User: The target is a bacterial acylphosphatase: MTRKAVLARVSGRVQGVGFRYFTLQSAQKLGVTGYVRNLPDGSVEAFIQGEAGSVEACLVALGRGPSFSHVDRVEITEADIAEDHPTFRIR
The starting nanobody, numbered sequentially along its chain, is: QVQLQESGGGLVQAGGSLRLSCAASGSISSDNLMTWYRQAPGKQREWVATMLDTGTLMYASSVEGRFTLSRDNAKNTVYLQMNSLKPEDTAVYYCNLKQNGGEYWGQGTQVTVSS

The two are predicted to dock like this:
Amino acid sequence: MTRKAVLARVSGRVQGVGFRYFTLQSAQKLGVTGYVRNLPDGSVEAFIQGEAGSVEACLVALGRGPSFSHVDRVEITEADIAEDHPTFRIR
Amino acid sequence: QVQLQESGGGLVQAGGSLRLSCAASGSISSDNLMTWYRQAPGKQREWVATMLDTGTLMYASSVEGRFTLSRDNAKNTVYLQMNSLKPEDTAVYYCNLKQNGGEYWGQGTQVTVSS
């Protein structure tokens, strides 16, 4: 059992299409914690941590996105576990 | 069963380019995930890039902008174009395929980037 954390930057038509709510629902279903927010450049940033398999499943879900989105690319940076994120929140 | 064969590795100067190939044979489903990993001597295997079944490309930040995934569906082959290579990219690169029914690994191909 391995915990991991990642910072993901999601590019494409991903703002104004329910992406952050989709991310929250996916994170809650998979039991991961962190946050999601819109960035000024039009991308979405998600910090995701938890059990490694659940984090990976969440990243796959983000790569697919909700129905009205179009995900062009996901850039993933490994990150340290952050104890100040006990749940998943939209920021 | 699925078999994966990597090729295209070699020795290259820093700043140079290589294209890796991962040829897949056997019972391959259309909803597979194709991933490149790399492992430098004495280090843990590191994720590099994944192609989702939807065509979305996912990259580690350390290679974003320099490495590009592509696919030739007729040959069941995924490519990793590696540009602007750095000495820290030196590693054995492994192709991984995950699909319903299994996870498969290739033998690996050595990439060495000299300064």

Reply: The structures and binding effects that follow are a model's predictions, plausible guesses rather than measurements.

User: The first candidate is L to F at position 57, in CDR2, where the backbone hydrogen-bonds to that of target V74. How does it fare?

Reply: It comes out far behind in the prediction, and the model cannot place the nanobody with confidence. The backbone bond does not directly involve the side chain, but a rigid ring may be hard to accommodate where the two chains pair.

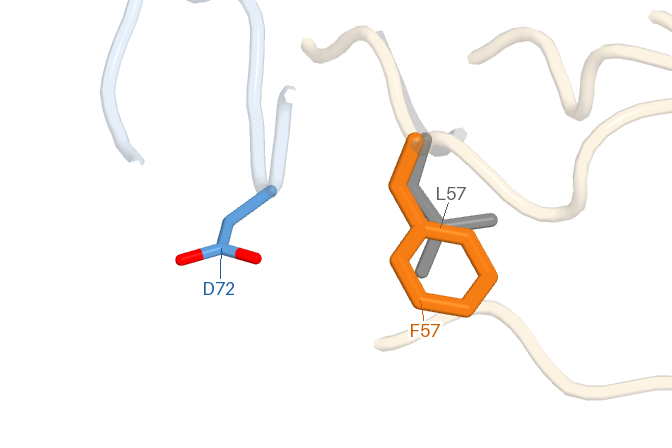
L to F at position 57 near target D72, with the old side chain gray, the new one orange and target residues blue. Throughout, dashed lines are the polar contacts of just the one model drawn; the text follows the consensus of the predictions, so the two can differ.

User: Binder D53, also in CDR2, forms a salt bridge with target R64. What about D to L at position 53?

Reply: Predicted binding is greatly reduced, with no reliable pose. Leucine puts a nonpolar group beside the arginine's charge, probably a poor substitute for a polar partner.

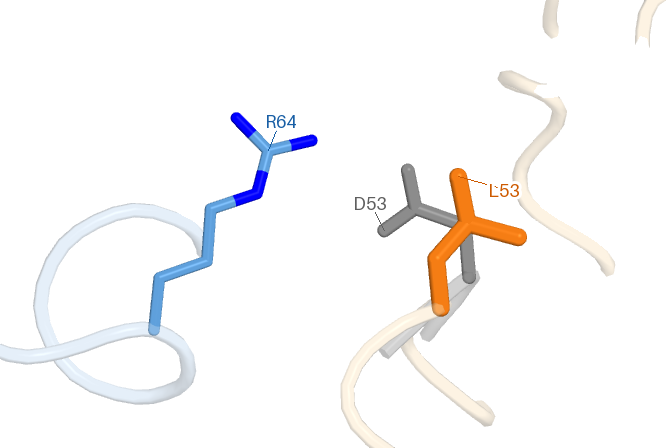
D to L at position 53, with target R64.

User: And M to Y at position 58? This CDR2 methionine rests against target L59, V74 and I76.

Reply: That candidate is less likely to bind, by the model. Tyrosine keeps those contacts and hydrogen-bonds to the backbone of target L59 and G63, while binder L57 gains a backbone bond to target D72. The extra bonds do not pay off, perhaps because this hydrophobic patch suits a flexible chain better than a ring with a polar tip.

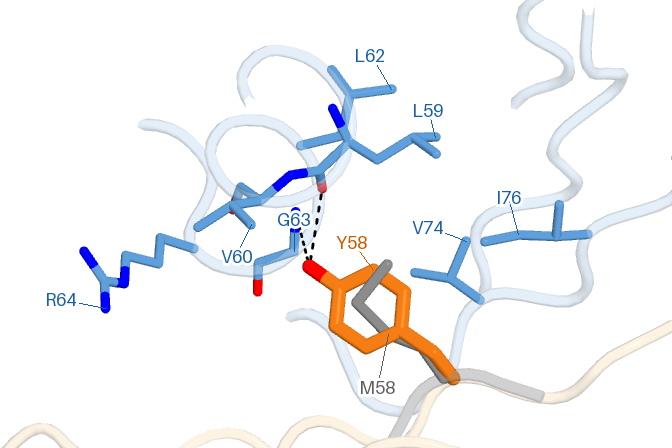
M to Y at position 58, among target residues including L59, G63, V74 and I76.

User: What does L to I at position 57 do, at the residue that pairs with target V74?

Reply: Predicted binding is essentially unchanged, so the starting design remains the running best. The backbone bond to V74 survives, although binder T56 loses its hydrogen bond to target G63. Isoleucine is the same size as leucine, which may be why it is tolerated.

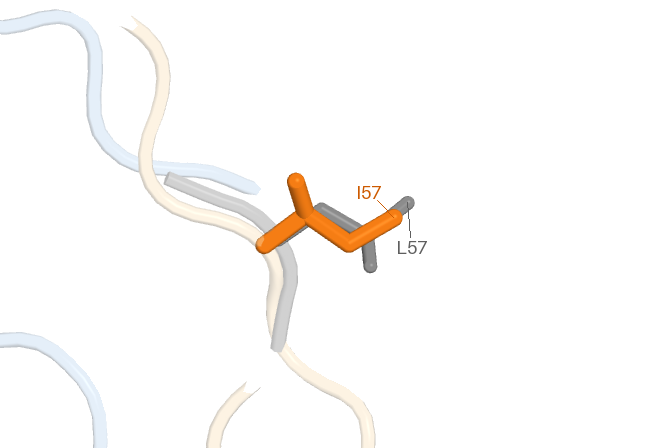
L to I at position 57, with no target residue close enough to draw.

User: Suppose the salt bridge partner of target R64 changes by D to F at position 53.

Reply: The mutation is computed to be strongly unfavorable, and no dependable complex emerges. Aromatic rings can stack against arginine, but here that apparently cannot replace a small polar group.

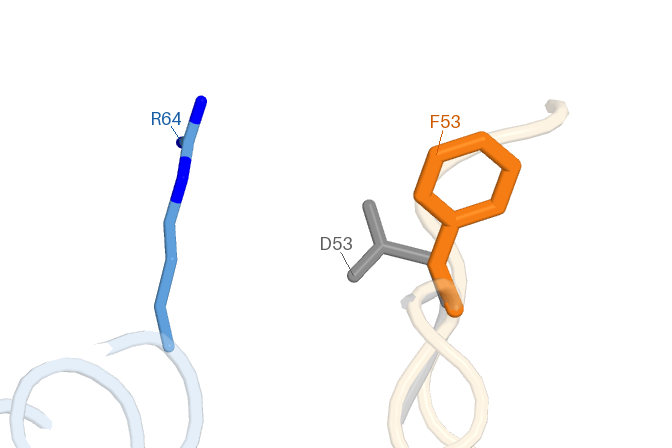
D to F at position 53, beside target R64.

User: Binder T54, in CDR2, only grazes target G63 and R64. How about T to N at position 54?

Reply: It comes out about level with the running best in the prediction. Asparagine brushes the same two residues, so one small polar side chain seems as good as another at this edge of the interface.

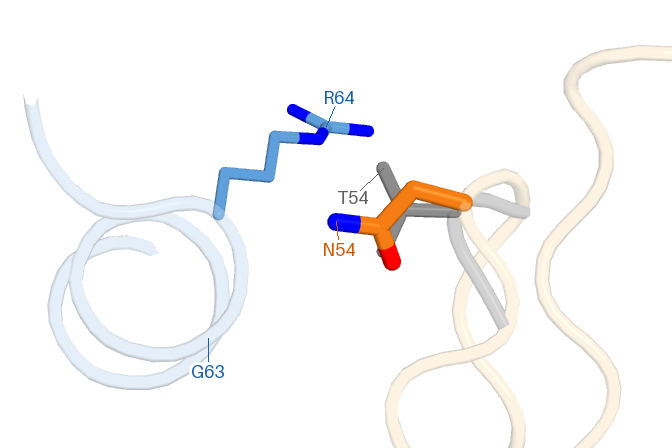
T to N at position 54, with target G63 and R64.

User: What happens with M to L at position 58, against target L59, V74 and I76?

Reply: It is predicted to diminish binding sharply, leaving the pose uncertain. Leucine is hydrophobic too, but shorter and branched. Together with the tyrosine result, this suggests that the patch needs methionine's reach and flexibility.

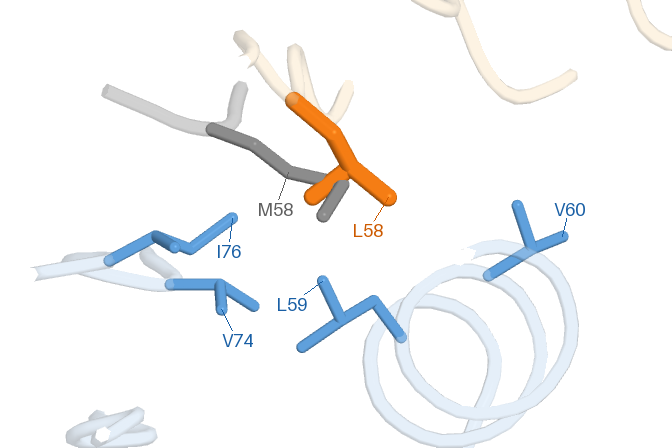
M to L at position 58, with target L59, V60, V74 and I76.

User: Binder Y59, in CDR2, leans on target R73 and makes backbone hydrogen bonds with target V74 and I76. What of Y to F at position 59?

Reply: Predicted binding stays about the same. The packing against R73 goes, but both backbone bonds remain, suggesting that the main chain matters more here than the hydroxyl.

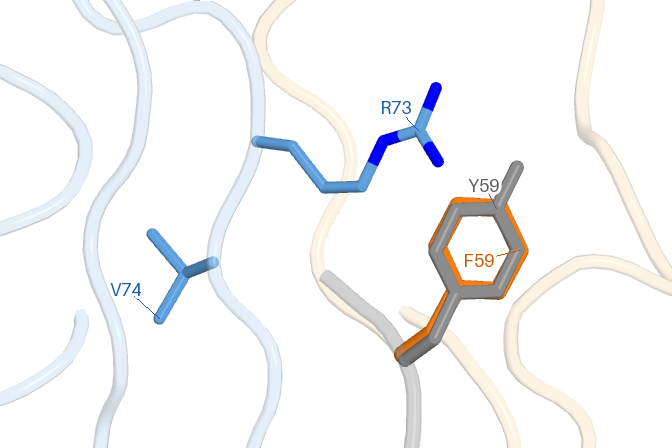
Y to F at position 59, with target R73 and V74.

User: Next is T to Y at position 56. This CDR2 threonine hydrogen-bonds to the backbone of target G63 and sits against G63 and V71.

Reply: That candidate is much less likely to bind, by the model, which finds no convincing placement for it. Threonine fits close to the target backbone, and tyrosine is probably too large to hold its hydroxyl in the same spot.

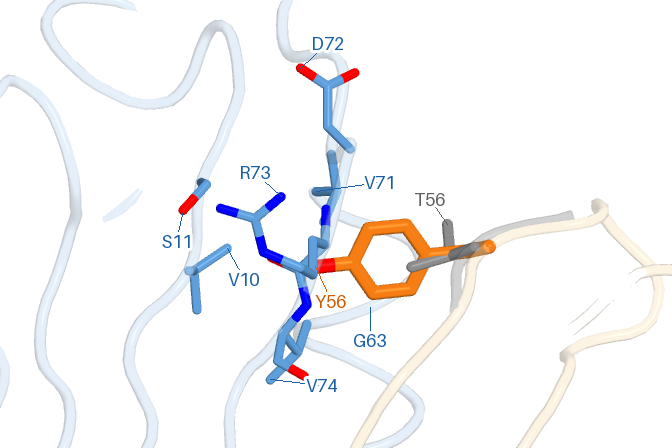
T to Y at position 56, laid onto the earlier design's pose, with target residues including G63, V71 and V74.

User: How does T to L at position 54 fare, given the threonine's light contact with target G63 and R64?

Reply: It falls far behind in the prediction, without a trustworthy pose. Such slight contacts do not explain the loss. Since asparagine is tolerated, the loop may need a small polar residue here.

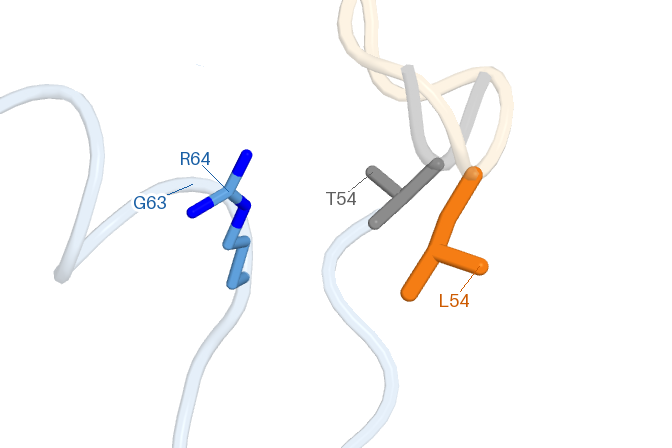
T to L at position 54, near target G63 and R64.

User: And D to W at position 53, replacing the aspartate that pairs with target R64?

Reply: Predicted binding drops steeply, and the model settles on no clear arrangement. Tryptophan, like leucine and phenylalanine, is likely too bulky and nonpolar for this site.

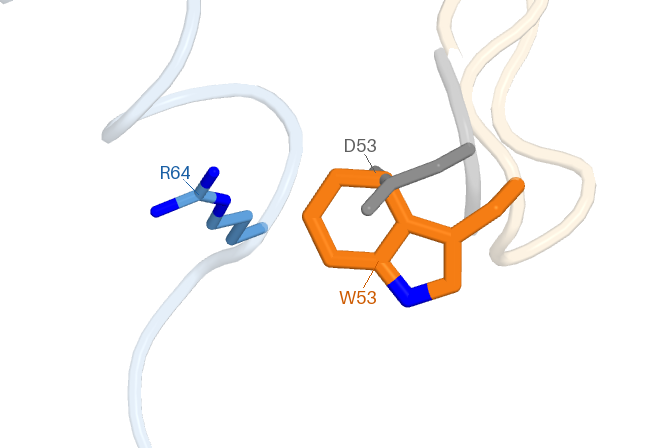
D to W at position 53, with target R64.

User: Binder L52, in CDR2, lies against target V60 and G63. What does L to Y at position 52 do?

Reply: It is computed to be highly unfavorable, with no well-defined complex. Leucine sits close to the target helix, where glycine's lack of a side chain leaves room, and a long aromatic group may not fit that space.

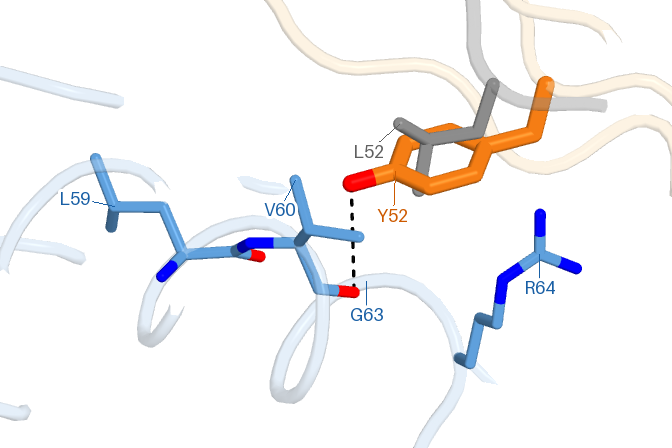
L to Y at position 52, with target L59, V60, G63 and R64.

User: What about L to P at position 52, at that same contact with target V60 and G63?

Reply: This too is predicted to diminish binding greatly, and the pose is unreliable. Proline has less reach and restricts the backbone, so it may both lose the packing and distort CDR2.

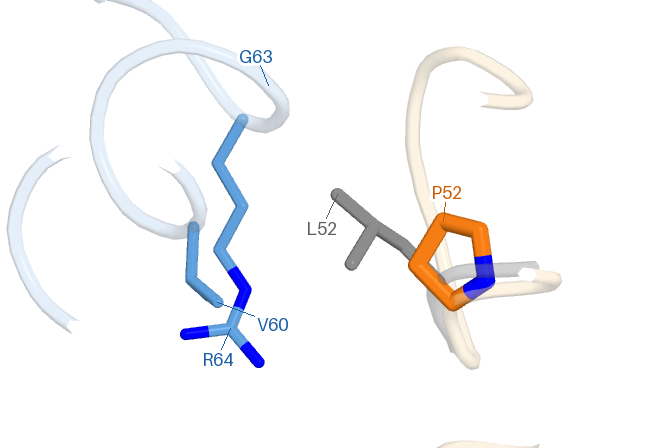
L to P at position 52, laid onto the earlier design's pose, with target V60, G63 and R64.

User: How does D to N at position 53 compare, with the salt bridge to target R64 at stake?

Reply: Predicted binding is roughly unchanged, and the starting design is still the running best. Asparagine makes only faint contact with R64, so the salt bridge itself appears dispensable. What the position seems to need is a small polar side chain, perhaps to support the loop's shape.

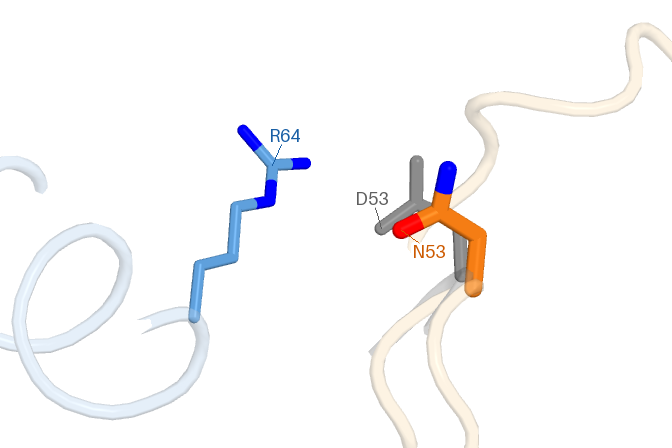
D to N at position 53, beside target R64.

User: Binder D31, in CDR1, has no consistent contact with the target. What happens with D to E at position 31?

Reply: It comes out ahead in the prediction and becomes the running best. Glutamate makes no consistent contact either, but binder L57 gains a backbone hydrogen bond to target D72. The effect is presumably indirect, perhaps through how the loops settle. That bond also appears with tyrosine at position 58, so it cannot guarantee a gain.

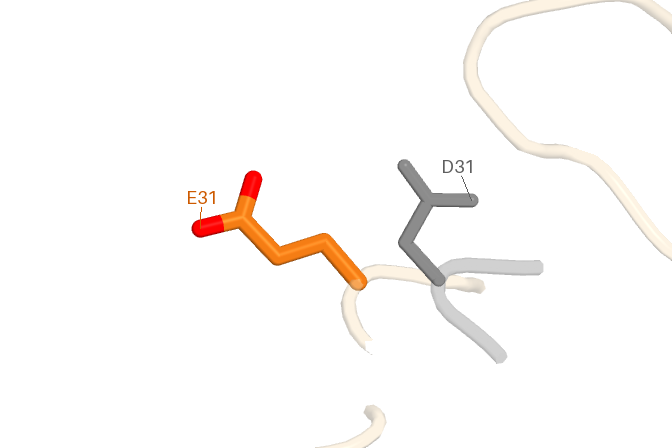
D to E at position 31, with no target residue near enough to show.

User: With E31 carried forward, what about N to G at position 32? This CDR1 asparagine just brushes target R64.

Reply: The candidate is far less likely to bind than the running best, by the model. Glycine has no stable target contact. Binder L52 shifts from target R64 to V60, and binder L57 loses its bond to target D72. Binder S61 gains packing on target E75, and binder K98 a salt bridge with target E56, without making up the loss. Glycine may loosen CDR1 and disturb the neighboring CDR2.

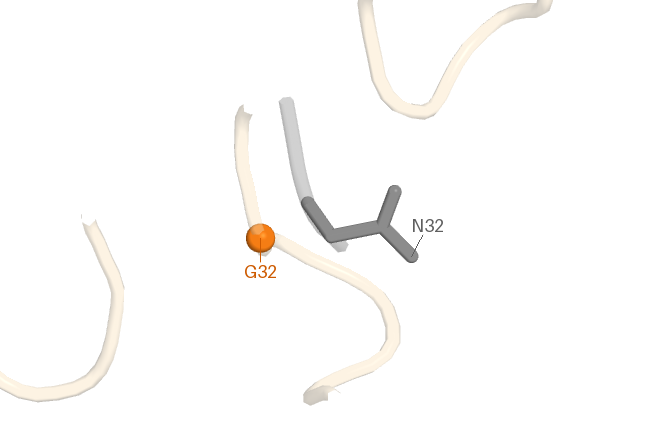
N to G at position 32, with no target residue close enough to draw.

User: In the running best, binder T56 touches target G63 and V71 and hydrogen-bonds to the backbone of both. How about T to G at position 56?

Reply: Predicted binding is much reduced. Glycine only skims target V71 and D72, and the hydrogen bonds and packing are gone. With tyrosine also unfavorable, the site seems to call for threonine's compact shape and hydroxyl.

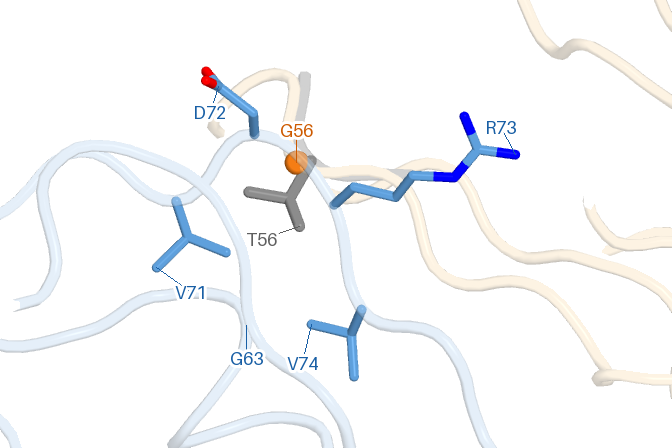
T to G at position 56, with target residues including G63, V71 and D72.

User: Binder L57 now makes backbone hydrogen bonds with target D72 and V74. What does L to E at position 57 do?

Reply: It is predicted to boost binding, and this candidate, carrying E31 and E57, becomes the running best. Both backbone bonds persist, glutamate adds a salt bridge with target R73, and binder S61 gains packing against target E75. Side chains along a strand alternate sides, so R73 points away from the hydrophobic V74 and I76. A flexible acid probably suits that face better than leucine, isoleucine or phenylalanine.

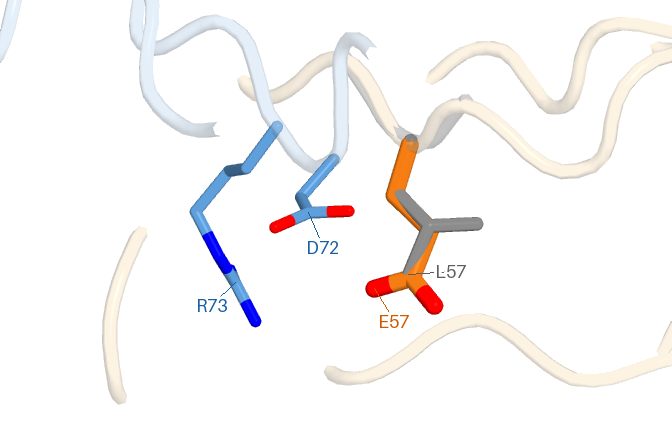
L to E at position 57, with target D72 and R73.

User: And D to G at position 53, where the aspartate still forms its salt bridge with target R64?

Reply: It lands well behind the running best in the prediction, by a large margin. Glycine makes no lasting target contact. Since asparagine does without the salt bridge, the likelier cause is the loss of a polar side chain and a floppier loop.

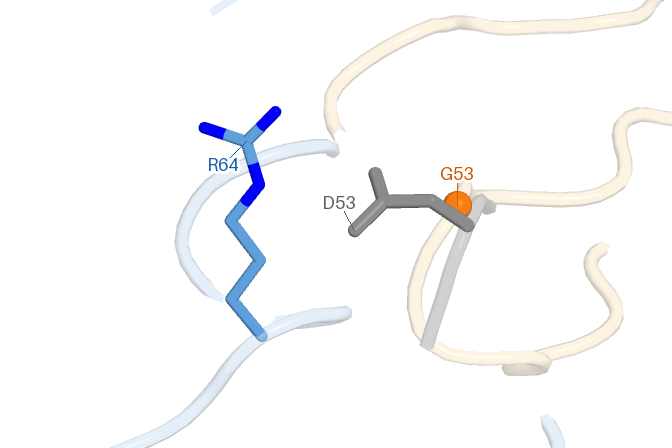
D to G at position 53, with target R64.

User: Which design is best overall?

Reply: The one with D to E at position 31 and L to E at position 57. It comes out far ahead of the start in the prediction, and its interface is modelled with confidence: QVQLQESGGGLVQAGGSLRLSCAASGSISSENLMTWYRQAPGKQREWVATMLDTGTEMYASSVEGRFTLSRDNAKNTVYLQMNSLKPEDTAVYYCNLKQNGGEYWGQGTQVTVSS

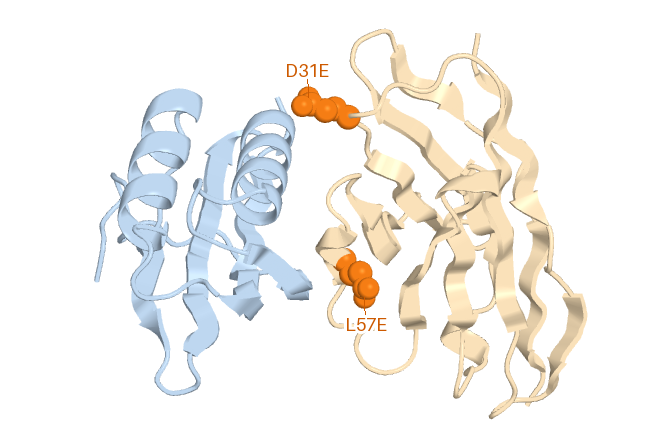
The whole final complex, with the target pale blue, the binder pale orange and side chains that differ from the start as orange spheres.

User: What does this target want from a binder?

Reply: The predictions favor backbone pairing along the target's strand, with binder positions 57, 59 and 61 bonding to target D72, V74 and I76. An acid at 57 can reach target R73, as framework E64 does, and either tyrosine or phenylalanine serves at 59.

Against the target's helix and the patch beside it, they favor closely fitted side chains: methionine at 58 on target L59, V74 and I76, threonine at 56 on target G63 and V71, and leucine at 52 on target G63. Binder L33 and W47 add packing on target V60 and I76, though neither is varied here. Near target R64, binder positions 53 and 54 do best small and polar, and glutamate at 31 appears to help indirectly.

They disfavor aromatic rings at binder positions 52, 53, 56, 57 and 58, leucine at 53, 54 and 58, proline at 52, and glycine at 32, 53 and 56. Extra hydrogen bonds or salt bridges are not enough to improve predicted binding when the fit around them suffers.